An exposed strand carrying both greasy and charged side chains poses a mixed chemical problem: a binder must pair with its backbone, cover its nonpolar surface and compensate any charge it takes out of water. The site here, on a TusA-related sulfurtransferase from Micromonospora, was such a strand, flanked by a helix and acidic loops. None of these nanobodies was made or assayed; their structures and binding effects are all predictions.

Target sequence: MQPVHAVVDAGGESWPRVRDVLERHCHRLPPGCVVELLTEDPVVPGEVGAWCAAGGAELLATDETGVPVVLRIRTGGSQHRQWNLED

Starting nanobody: QVQLQESGGGLVQAGGSLRLSCTTSGFTYSIRSMSWFRQAPGEEREFVGAIVTSVGYTDYADSVKGRFTISRDNAKNTFYLQMNSLKTEDTAVYYCAKILFRDLETREKEYNYWGQGTQVTVSS

Modelled complex:
């Protein structure tokens, strides 16, 4: 397992706040970085999954066995930055 | 209402020790990460150290490394700053701040809550 590069300790923050944090910081990280997200909000894990599926990042793991829920994502889902939408 | 409250500040002789506490209240969840900062009169706020318990991470400013230790009391949602071998240049108001985001390599960071501060004065 790759070492964690960055942490989002979100606690009970709502999905809009968590999404804003991820979008502000993940695109500034080098591609391939692992970000660990901790959340106690019951909605956030599913929303992170959907955000990843839409191209935000790659979802590597979800641990829902305890509290907080721990997610790990990998940066680099930003393929559109450099080569696919330039006209 | 979420609050962080520092305590344990005071006057101490150089070479002495002091332990600061950062007590969290109003949270519906356990806080797992915290930073300490300090600010002397007329100076910028200075990073002292950080702990992120989920990944076993600690970090300290060079000026305090080896002298200061950050820890967490899992049972009480309290973070501590143990300060040993204190110097007059350690005189400052000390703050705790809850980490929201932290890049563990570059130290880029964002905080979502701050304490009010506690005064530490180190006399010669």
């Amino acid at each position: 397992m790759q070492p964690v590069h960055a942490v989002v300790d979100a606690g009970g923050e709502s999905w809009p706040r968590v999404r804003d944090v991820l979008e502000r910081h993940c695109h500034r990280l080098p591609p391939g970085c692992v970000v660990e997200l901790l959340t106690e909000d019951p909605v956030v894990p599913g929303e992170v999954g959907a955000w990843c599926a839409a191209g935000g990042a790659e979802l590597l793991a979800t641990d829902e066995t305890g509290v907080p829920v721990v997610l790990r994502i990998r940066t680099g889902g930003s393929q559109h930055r450099q080569w696919n939408l330039e006209d | 209402q979420v609050q962080l409250q520092e305590s344990g500040g005071g006057l101490v002789q150089a070479g002495g020790s002091l332990r600061l506490s950062c007590t969290t209240s109003g949270f519906t969840y356990s806080i797992r990460s915290m930073s300490w900062f300090r600010q002397a009169p007329g100076e910028e706020r200075e990073f002292v150290g950080a702990i992120v318990t989920s990944v076993g991470y600690t970090d300290y400013a060079d000026s305090v490394k080896g002298r200061f230790t950050i820890s967490r009391d899992n049972a009480k949602n309290t973070f501590y700053l143990q300060m040993n071998s204190l110097k007059t240049e350690d005189t400052a108001v000390y703050y705790c701040a809850k980490i929201l985001f932290r890049d563990l390599e570059t130290r880029e960071k964002e905080y979502n809550y701050w304490g009010q501060g506690t005064q530490v004065t180190v006399s010669s």

Numbering runs sequentially along each chain, without an antibody scheme. At the start, the binder's CDR3 paired its backbone with target His5, Val7 and Asp9 and reached the helix at Val21, Arg24 and His25. CDR1 lay by target Asp9 and Glu40, and CDR2 by Val7 and Glu36. Each design was built from, and compared with, the best so far, the incumbent.

## Design 1: Positions 102 and 103

Binder Arg102, backbone-paired with target Val7, and Asp103, hydrogen-bonded to target His5, both went to Leu. The pair was predicted to be strongly deleterious, and the starting design stayed. No reliable complex emerged, so neither mutation could be singled out.

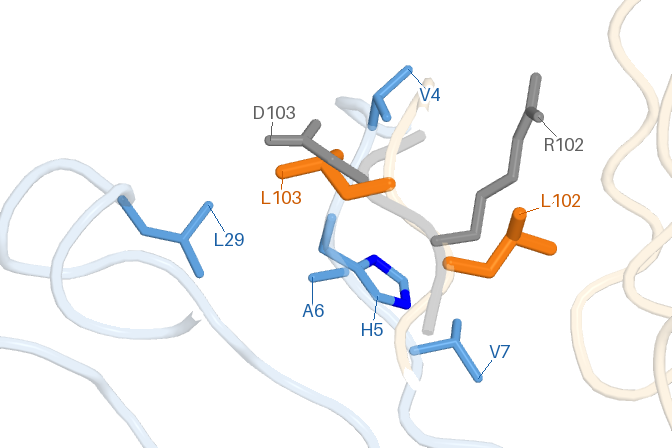
Arg102 and Asp103 to Leu, with old side chains gray, new ones orange, and target residues including His5 and Val7 blue. Dashes in these pictures mark polar contacts in a single prediction; a bond that most other predictions lack is treated as absent in the text.

## Design 2: Position 33

The mutation was Ser33 to Ala, where the serine had hydrogen-bonded to target Asp9 through both backbone and hydroxyl. The modelled interaction got stronger, and this became the incumbent. Alanine kept the backbone bond and packed against Asp9, while binder Arg32 gained a backbone bond to the same residue. A methyl group may have let the loop settle better than a hydroxyl did.

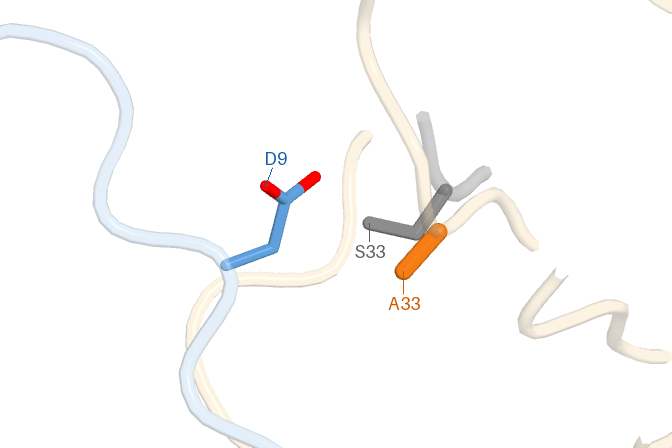
Ser33 to Ala beside target Asp9.

## Design 3: Positions 33 and 101

Ala33 to Gly came with Phe101 to Leu. The alanine had rested on target Asp9, the phenylalanine on Ala6, Val21 and His25. By the model, binding became far less likely, with no credible placement. Both mutations trimmed packing surface, and either might have been responsible.

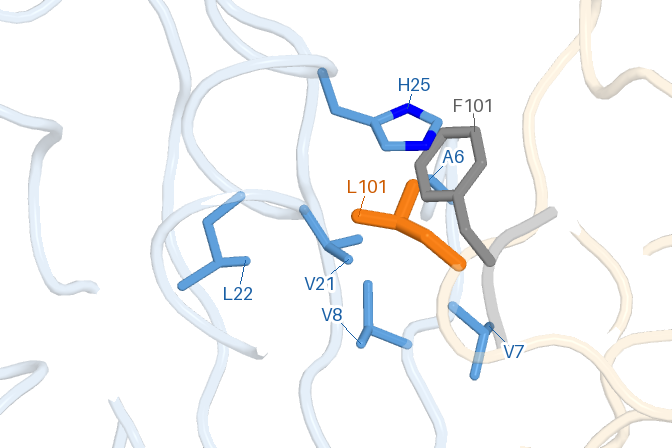
Phe101 to Leu among target Ala6, Val21 and His25.

## Design 4: Position 103

Asp103 to Phe replaced a hydrogen-bond partner of target His5. The modelled interaction got much weaker, and the nanobody had no well-defined position. This lone mutation suggests that the site needs the polar contact, has little tolerance for hydrophobic bulk, or both.

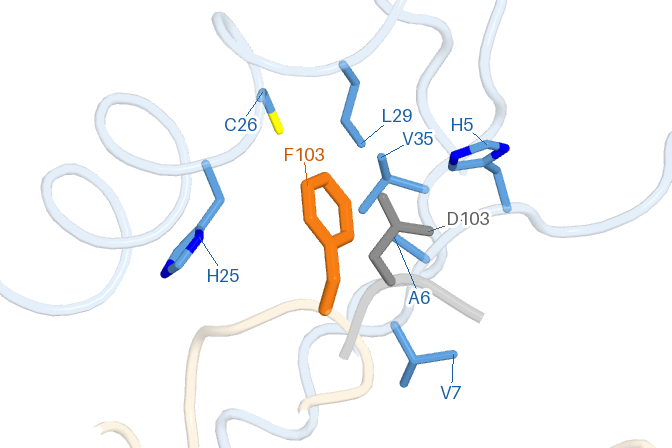
Asp103 to Phe, overlaid on the earlier pose, near target His5, His25 and Leu29.

## Design 5: Positions 31 and 33

Ile31, which only grazed target Asp9, went to Asn, and Ala33, packed against it, went to Arg. The prediction was strongly deleterious, without a dependable structure. Arginine complements aspartate in charge, but it may have been too large for this close approach; the asparagine's part was unresolved.

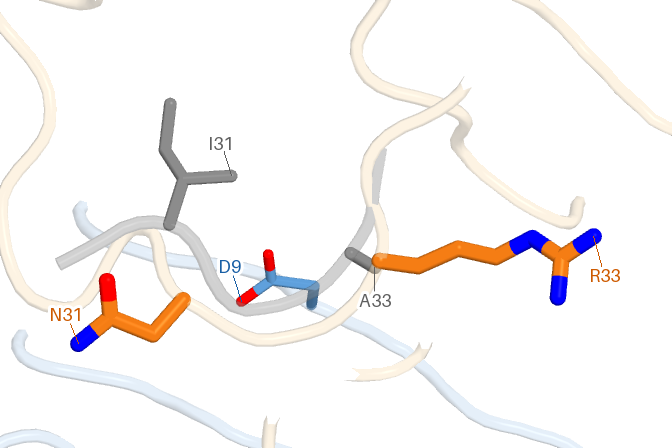
Ile31 to Asn and Ala33 to Arg, superimposed on the earlier pose at target Asp9.

## Design 6: Position 54

Ser54 to His altered a residue hydrogen-bonded to target Glu36. It was predicted to be neutral, so serine stayed. Histidine preserved the bond and added packing on target Val7 and Leu38, evidently without net benefit.

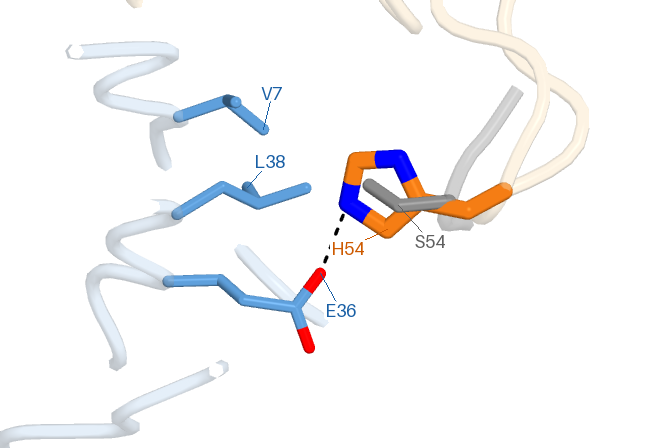
Ser54 to His with target Val7, Glu36 and Leu38.

## Design 7: Positions 29, 31 and 52

Tyr29 to His, Ile31 to Tyr and Val52 to Trp came together. On the target, Tyr29 had covered Gly11 and Glu40, Ile31 had skimmed Asp9, and Val52 had touched Val7. The modelled interaction weakened. His29 now lay on target Glu40 and Val67, and Trp52 on Val7 and Asp9, but binder Ser54 and Val55 lost their respective contacts with Glu36 and Val4. The tryptophan may have displaced its CDR2 neighbours, though it was not tried alone.

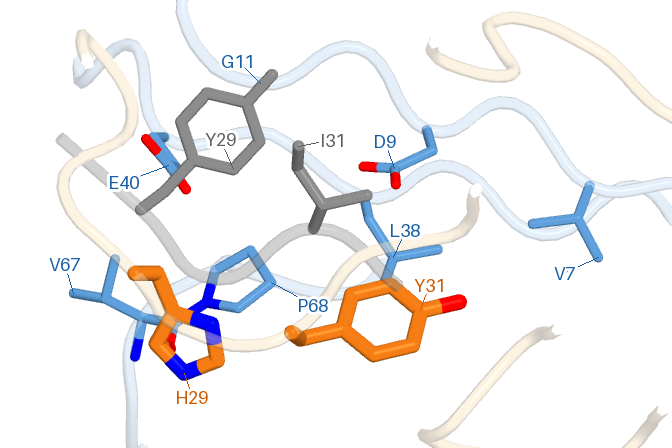
Tyr29 to His and Ile31 to Tyr near target Asp9, Gly11, Glu40 and Val67.

## Design 8: Positions 32, 55 and 101

This design combined Arg32 to Ile, Val55 to His and Phe101 to Arg. Arg32 had contacted target Asp9, Leu38 and Pro68; Val55, Val4; and Phe101, Ala6, Val21 and His25. The model made binding much less likely and offered no trustworthy pose. Putting a charge in the phenylalanine's largely nonpolar seat is one plausible cause.

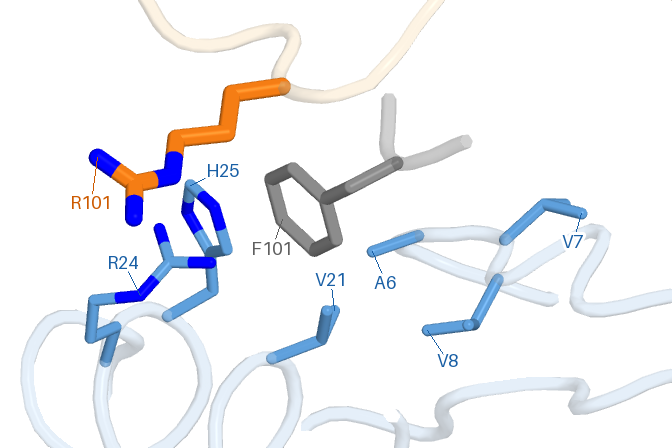
Phe101 to Arg, laid over the earlier pose, by target Ala6, Val21 and His25.

## Design 9: Position 113

Tyr113 to Phe removed a hydroxyl from a residue at the fringe of target Glu13. The modelled interaction was essentially unchanged, and tyrosine was retained. Phenylalanine made equally little contact, suggesting that the hydroxyl had contributed little.

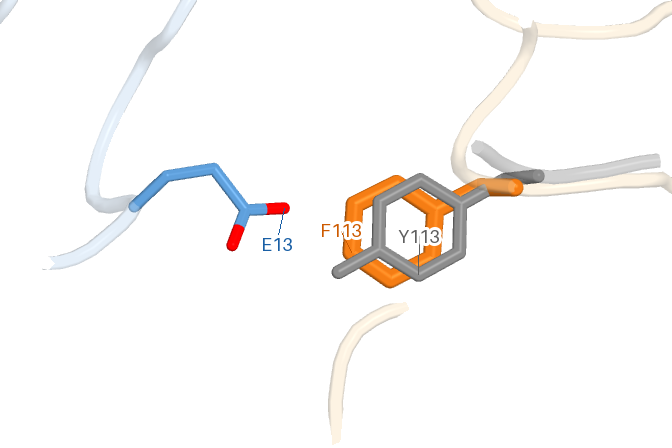
Tyr113 to Phe near target Glu13.

## Design 10: Positions 29, 32 and 104

The mutations were Tyr29 to Phe, Arg32 to Lys and Leu104 to Trp. Tyr29 had lain on target Gly11 and Glu40, and Arg32 on Asp9, Leu38 and Pro68. Leu104 had covered target Val4 and His5, pairing with the latter's backbone. The set was predicted to be severely deleterious and gave no convincing complex. Tryptophan's bulk may have upset the pairing, but the milder substitutions could not be cleared.

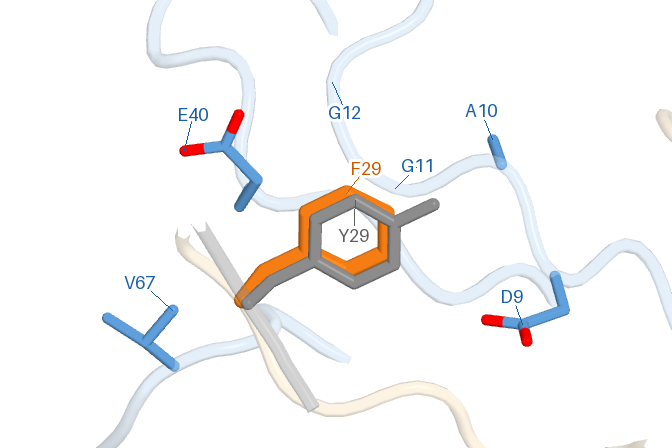
Tyr29 to Phe, placed on the earlier pose, beside target Gly11, Gly12 and Glu40.

## Design 11: Position 105

Glu105 to Phe changed a residue resting against target His5. By the model, binding was about as likely as before, and the incumbent stood. The ring also rested on His5, so that contact apparently did not require a charge.

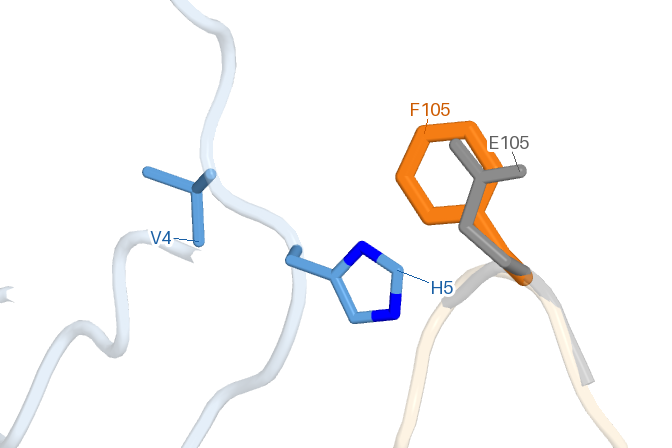
Glu105 to Phe beside target Val4 and His5.

## Design 12: Positions 99 and 101

Ile99, scarcely in contact with target Asp9, became Val, while Phe101, seated on target Ala6, Val21 and His25, became Arg. The modelled interaction got far weaker, leaving the pose uncertain. Losing the aromatic ring was again a likely cause, although a companion mutation again prevented proof.

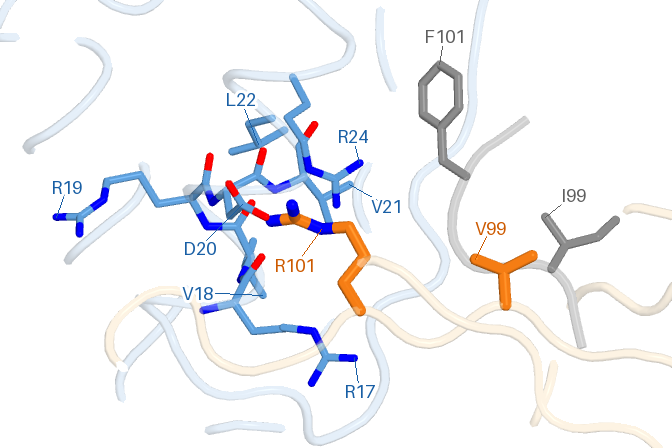
Ile99 to Val and Phe101 to Arg, overlaid on the earlier pose, near target Arg17, Val21 and Arg24.

## Design 13: Positions 29, 33 and 54

Tyr29 to Lys, Ala33 to Val and Ser54 to Arg changed residues that had met target Gly11 and Glu40, Asp9, and Glu36, respectively. Together they were predicted to be highly deleterious. Lys29 bonded to Glu40 through its backbone, Val33 still held Asp9, and Arg54 formed a salt bridge with Glu36. However, binder Lys98 lost its salt bridge to Asp9, perhaps crowded by the branched valine, and that loss may have outweighed the gains.

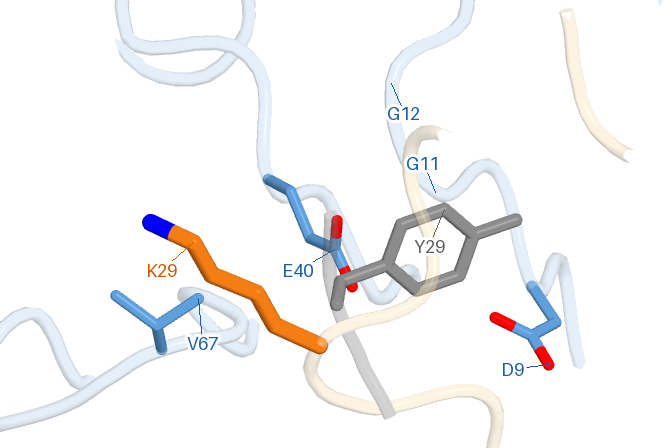
Tyr29 to Lys near target Gly11, Glu40 and Val67.

## Design 14: Position 105

Glu105 to Ile put a branched hydrocarbon at the contact with target His5. The predicted effect was neutral, and glutamate remained. Isoleucine packed on His5 too, consistent with a position tolerant of quite different side chains.

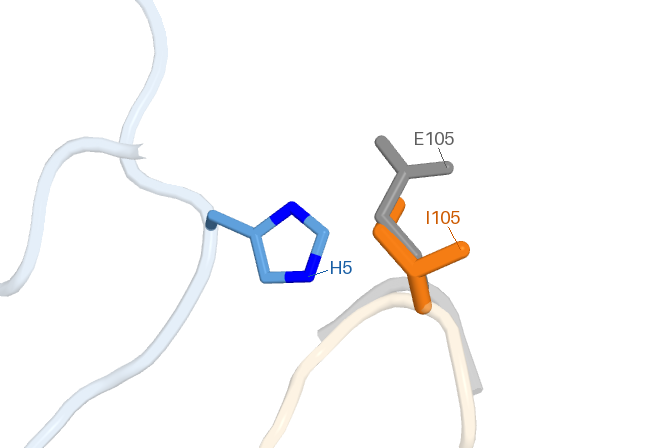
Glu105 to Ile next to target His5.

## Design 15: Positions 32 and 102

Arg32 to Tyr accompanied Arg102 to Lys. Arg32 had bonded through its backbone to target Asp9 and touched Leu38 and Pro68; Arg102 had paired with target Val7. The model made this design more likely to bind, and it became the incumbent. Those contacts survived, Tyr32 added packing on Asp9, and binder Ser30 gained a backbone bond to target Glu40 as Thr28 lost its bond there. A better-seated CDR1 could explain the gain, though the lysine may have contributed.

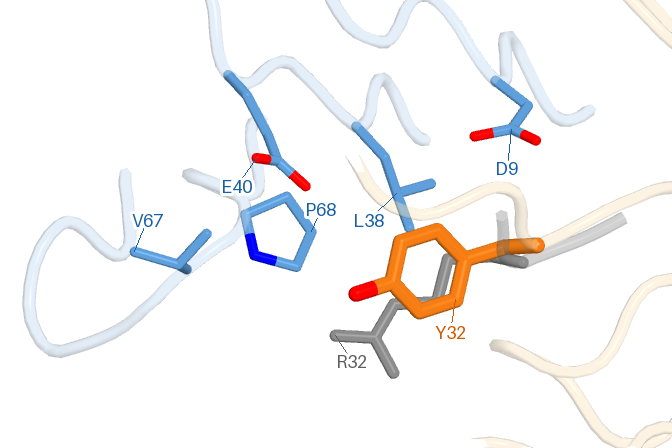
Arg32 to Tyr among target Asp9, Leu38 and Pro68.

## Design 16: Positions 32, 102 and 108

Tyr32 to Asn, Lys102 to Ile and Glu108 to Leu were made together. Tyr32 had contacted target Asp9, Leu38 and Pro68, and Lys102 the Val7 backbone. Glu108 had touched target His25 and formed a salt bridge with Arg28. The combination was predicted to be beneficial and took over as incumbent.

Asn32 kept Asp9 and Leu38 but left Pro68, Ile102 added packing on Val7 to its backbone pairing, and Leu108 lay against Arg28. Isoleucine suits both a strand and a valine neighbour, which may have helped, but no mutation's share was isolated.

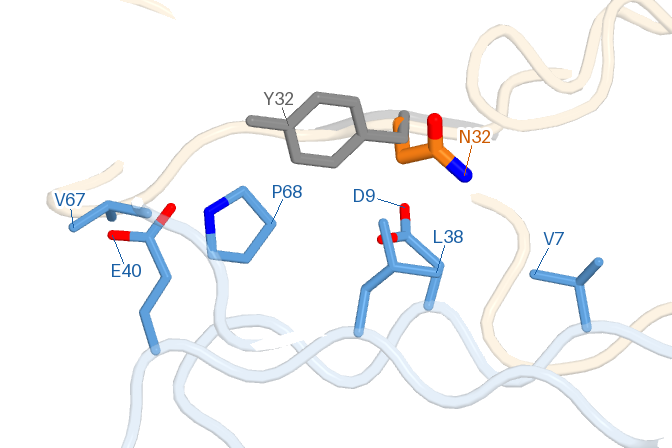
Tyr32 to Asn with target Asp9, Leu38 and Pro68.

## Design 17: Position 113

Tyr113 to Arg introduced a positive charge where the tyrosine had hardly reached target Glu13. The modelled interaction held level, and the mutation was not kept. Arginine did form a salt bridge with Glu13, but the cost of shedding water may have cancelled its value.

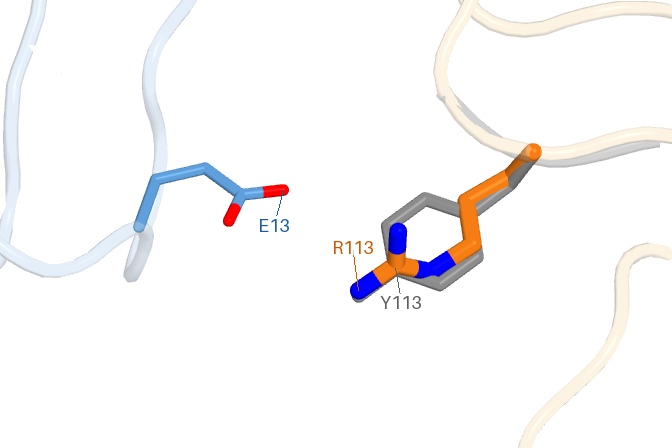
Tyr113 to Arg beside target Glu13.

## Design 18: Positions 33, 103 and 104

Ala33 to Ser, Asp103 to Gly and Leu104 to Ile were combined. Ala33 had held target Asp9, Asp103 had bonded to His5, and Leu104 had engaged Val4 and His5. Binding became far less likely, by the model. The nanobody shifted: Ser33 bonded to Asp9, but binder Asn32 lost it, Gly103 made little contact, and Ile104 moved to target His25 and Leu29. A more flexible CDR3 may have slipped off its pairing with His5, though serine had already been less favored than alanine.

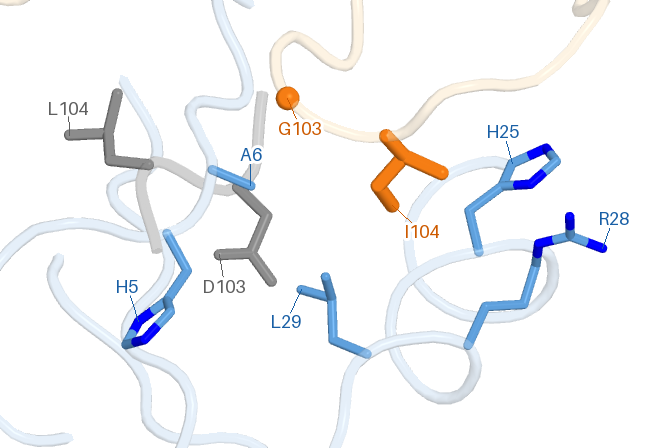
Asp103 to Gly and Leu104 to Ile, with the old binder laid onto the new pose, near target His5, His25 and Leu29.

## What this target wants

Design 16 was the best overall, with a modelled interaction far stronger than the start's and a confidently predicted interface. Its net mutations were Arg32 to Asn, Ser33 to Ala, Arg102 to Ile and Glu108 to Leu.

Final nanobody: QVQLQESGGGLVQAGGSLRLSCTTSGFTYSINAMSWFRQAPGEEREFVGAIVTSVGYTDYADSVKGRFTISRDNAKNTFYLQMNSLKTEDTAVYYCAKILFIDLETRLKEYNYWGQGTQVTVSS

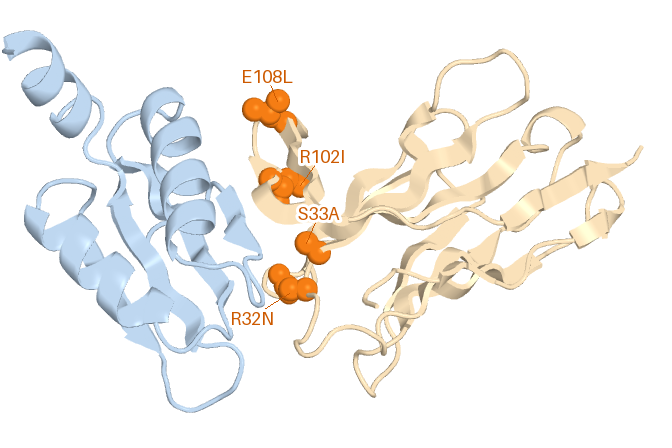
The whole final complex, with the target pale blue, the binder pale orange and side chains that differ from the start as orange spheres.

The predictions favored a CDR3 that pairs its backbone with the target, using Leu100, Ile102 and Leu104 against Asp9, Val7 and His5 while their hydrophobic side chains add packing. Between them, they favored an aromatic Phe101 on target Ala6, Val21 and His25, and a small polar Asp103 bonded to His5. Every design that replaced either fared far worse, although only Asp103 was changed alone.

Around target Asp9, the preferred arrangement was a small Ala33, backbone bonds from binder positions 32 and 33, and a positive Lys98. Position 32 accepted several side chains, whereas designs with glycine or anything larger than alanine at 33 did less well. Extra packing at binder position 54, hydrophobic residues at 105 and a salt bridge at 113 brought no predicted gain, so such additions should not come at the expense of the strand pairing or the fit around Asp9.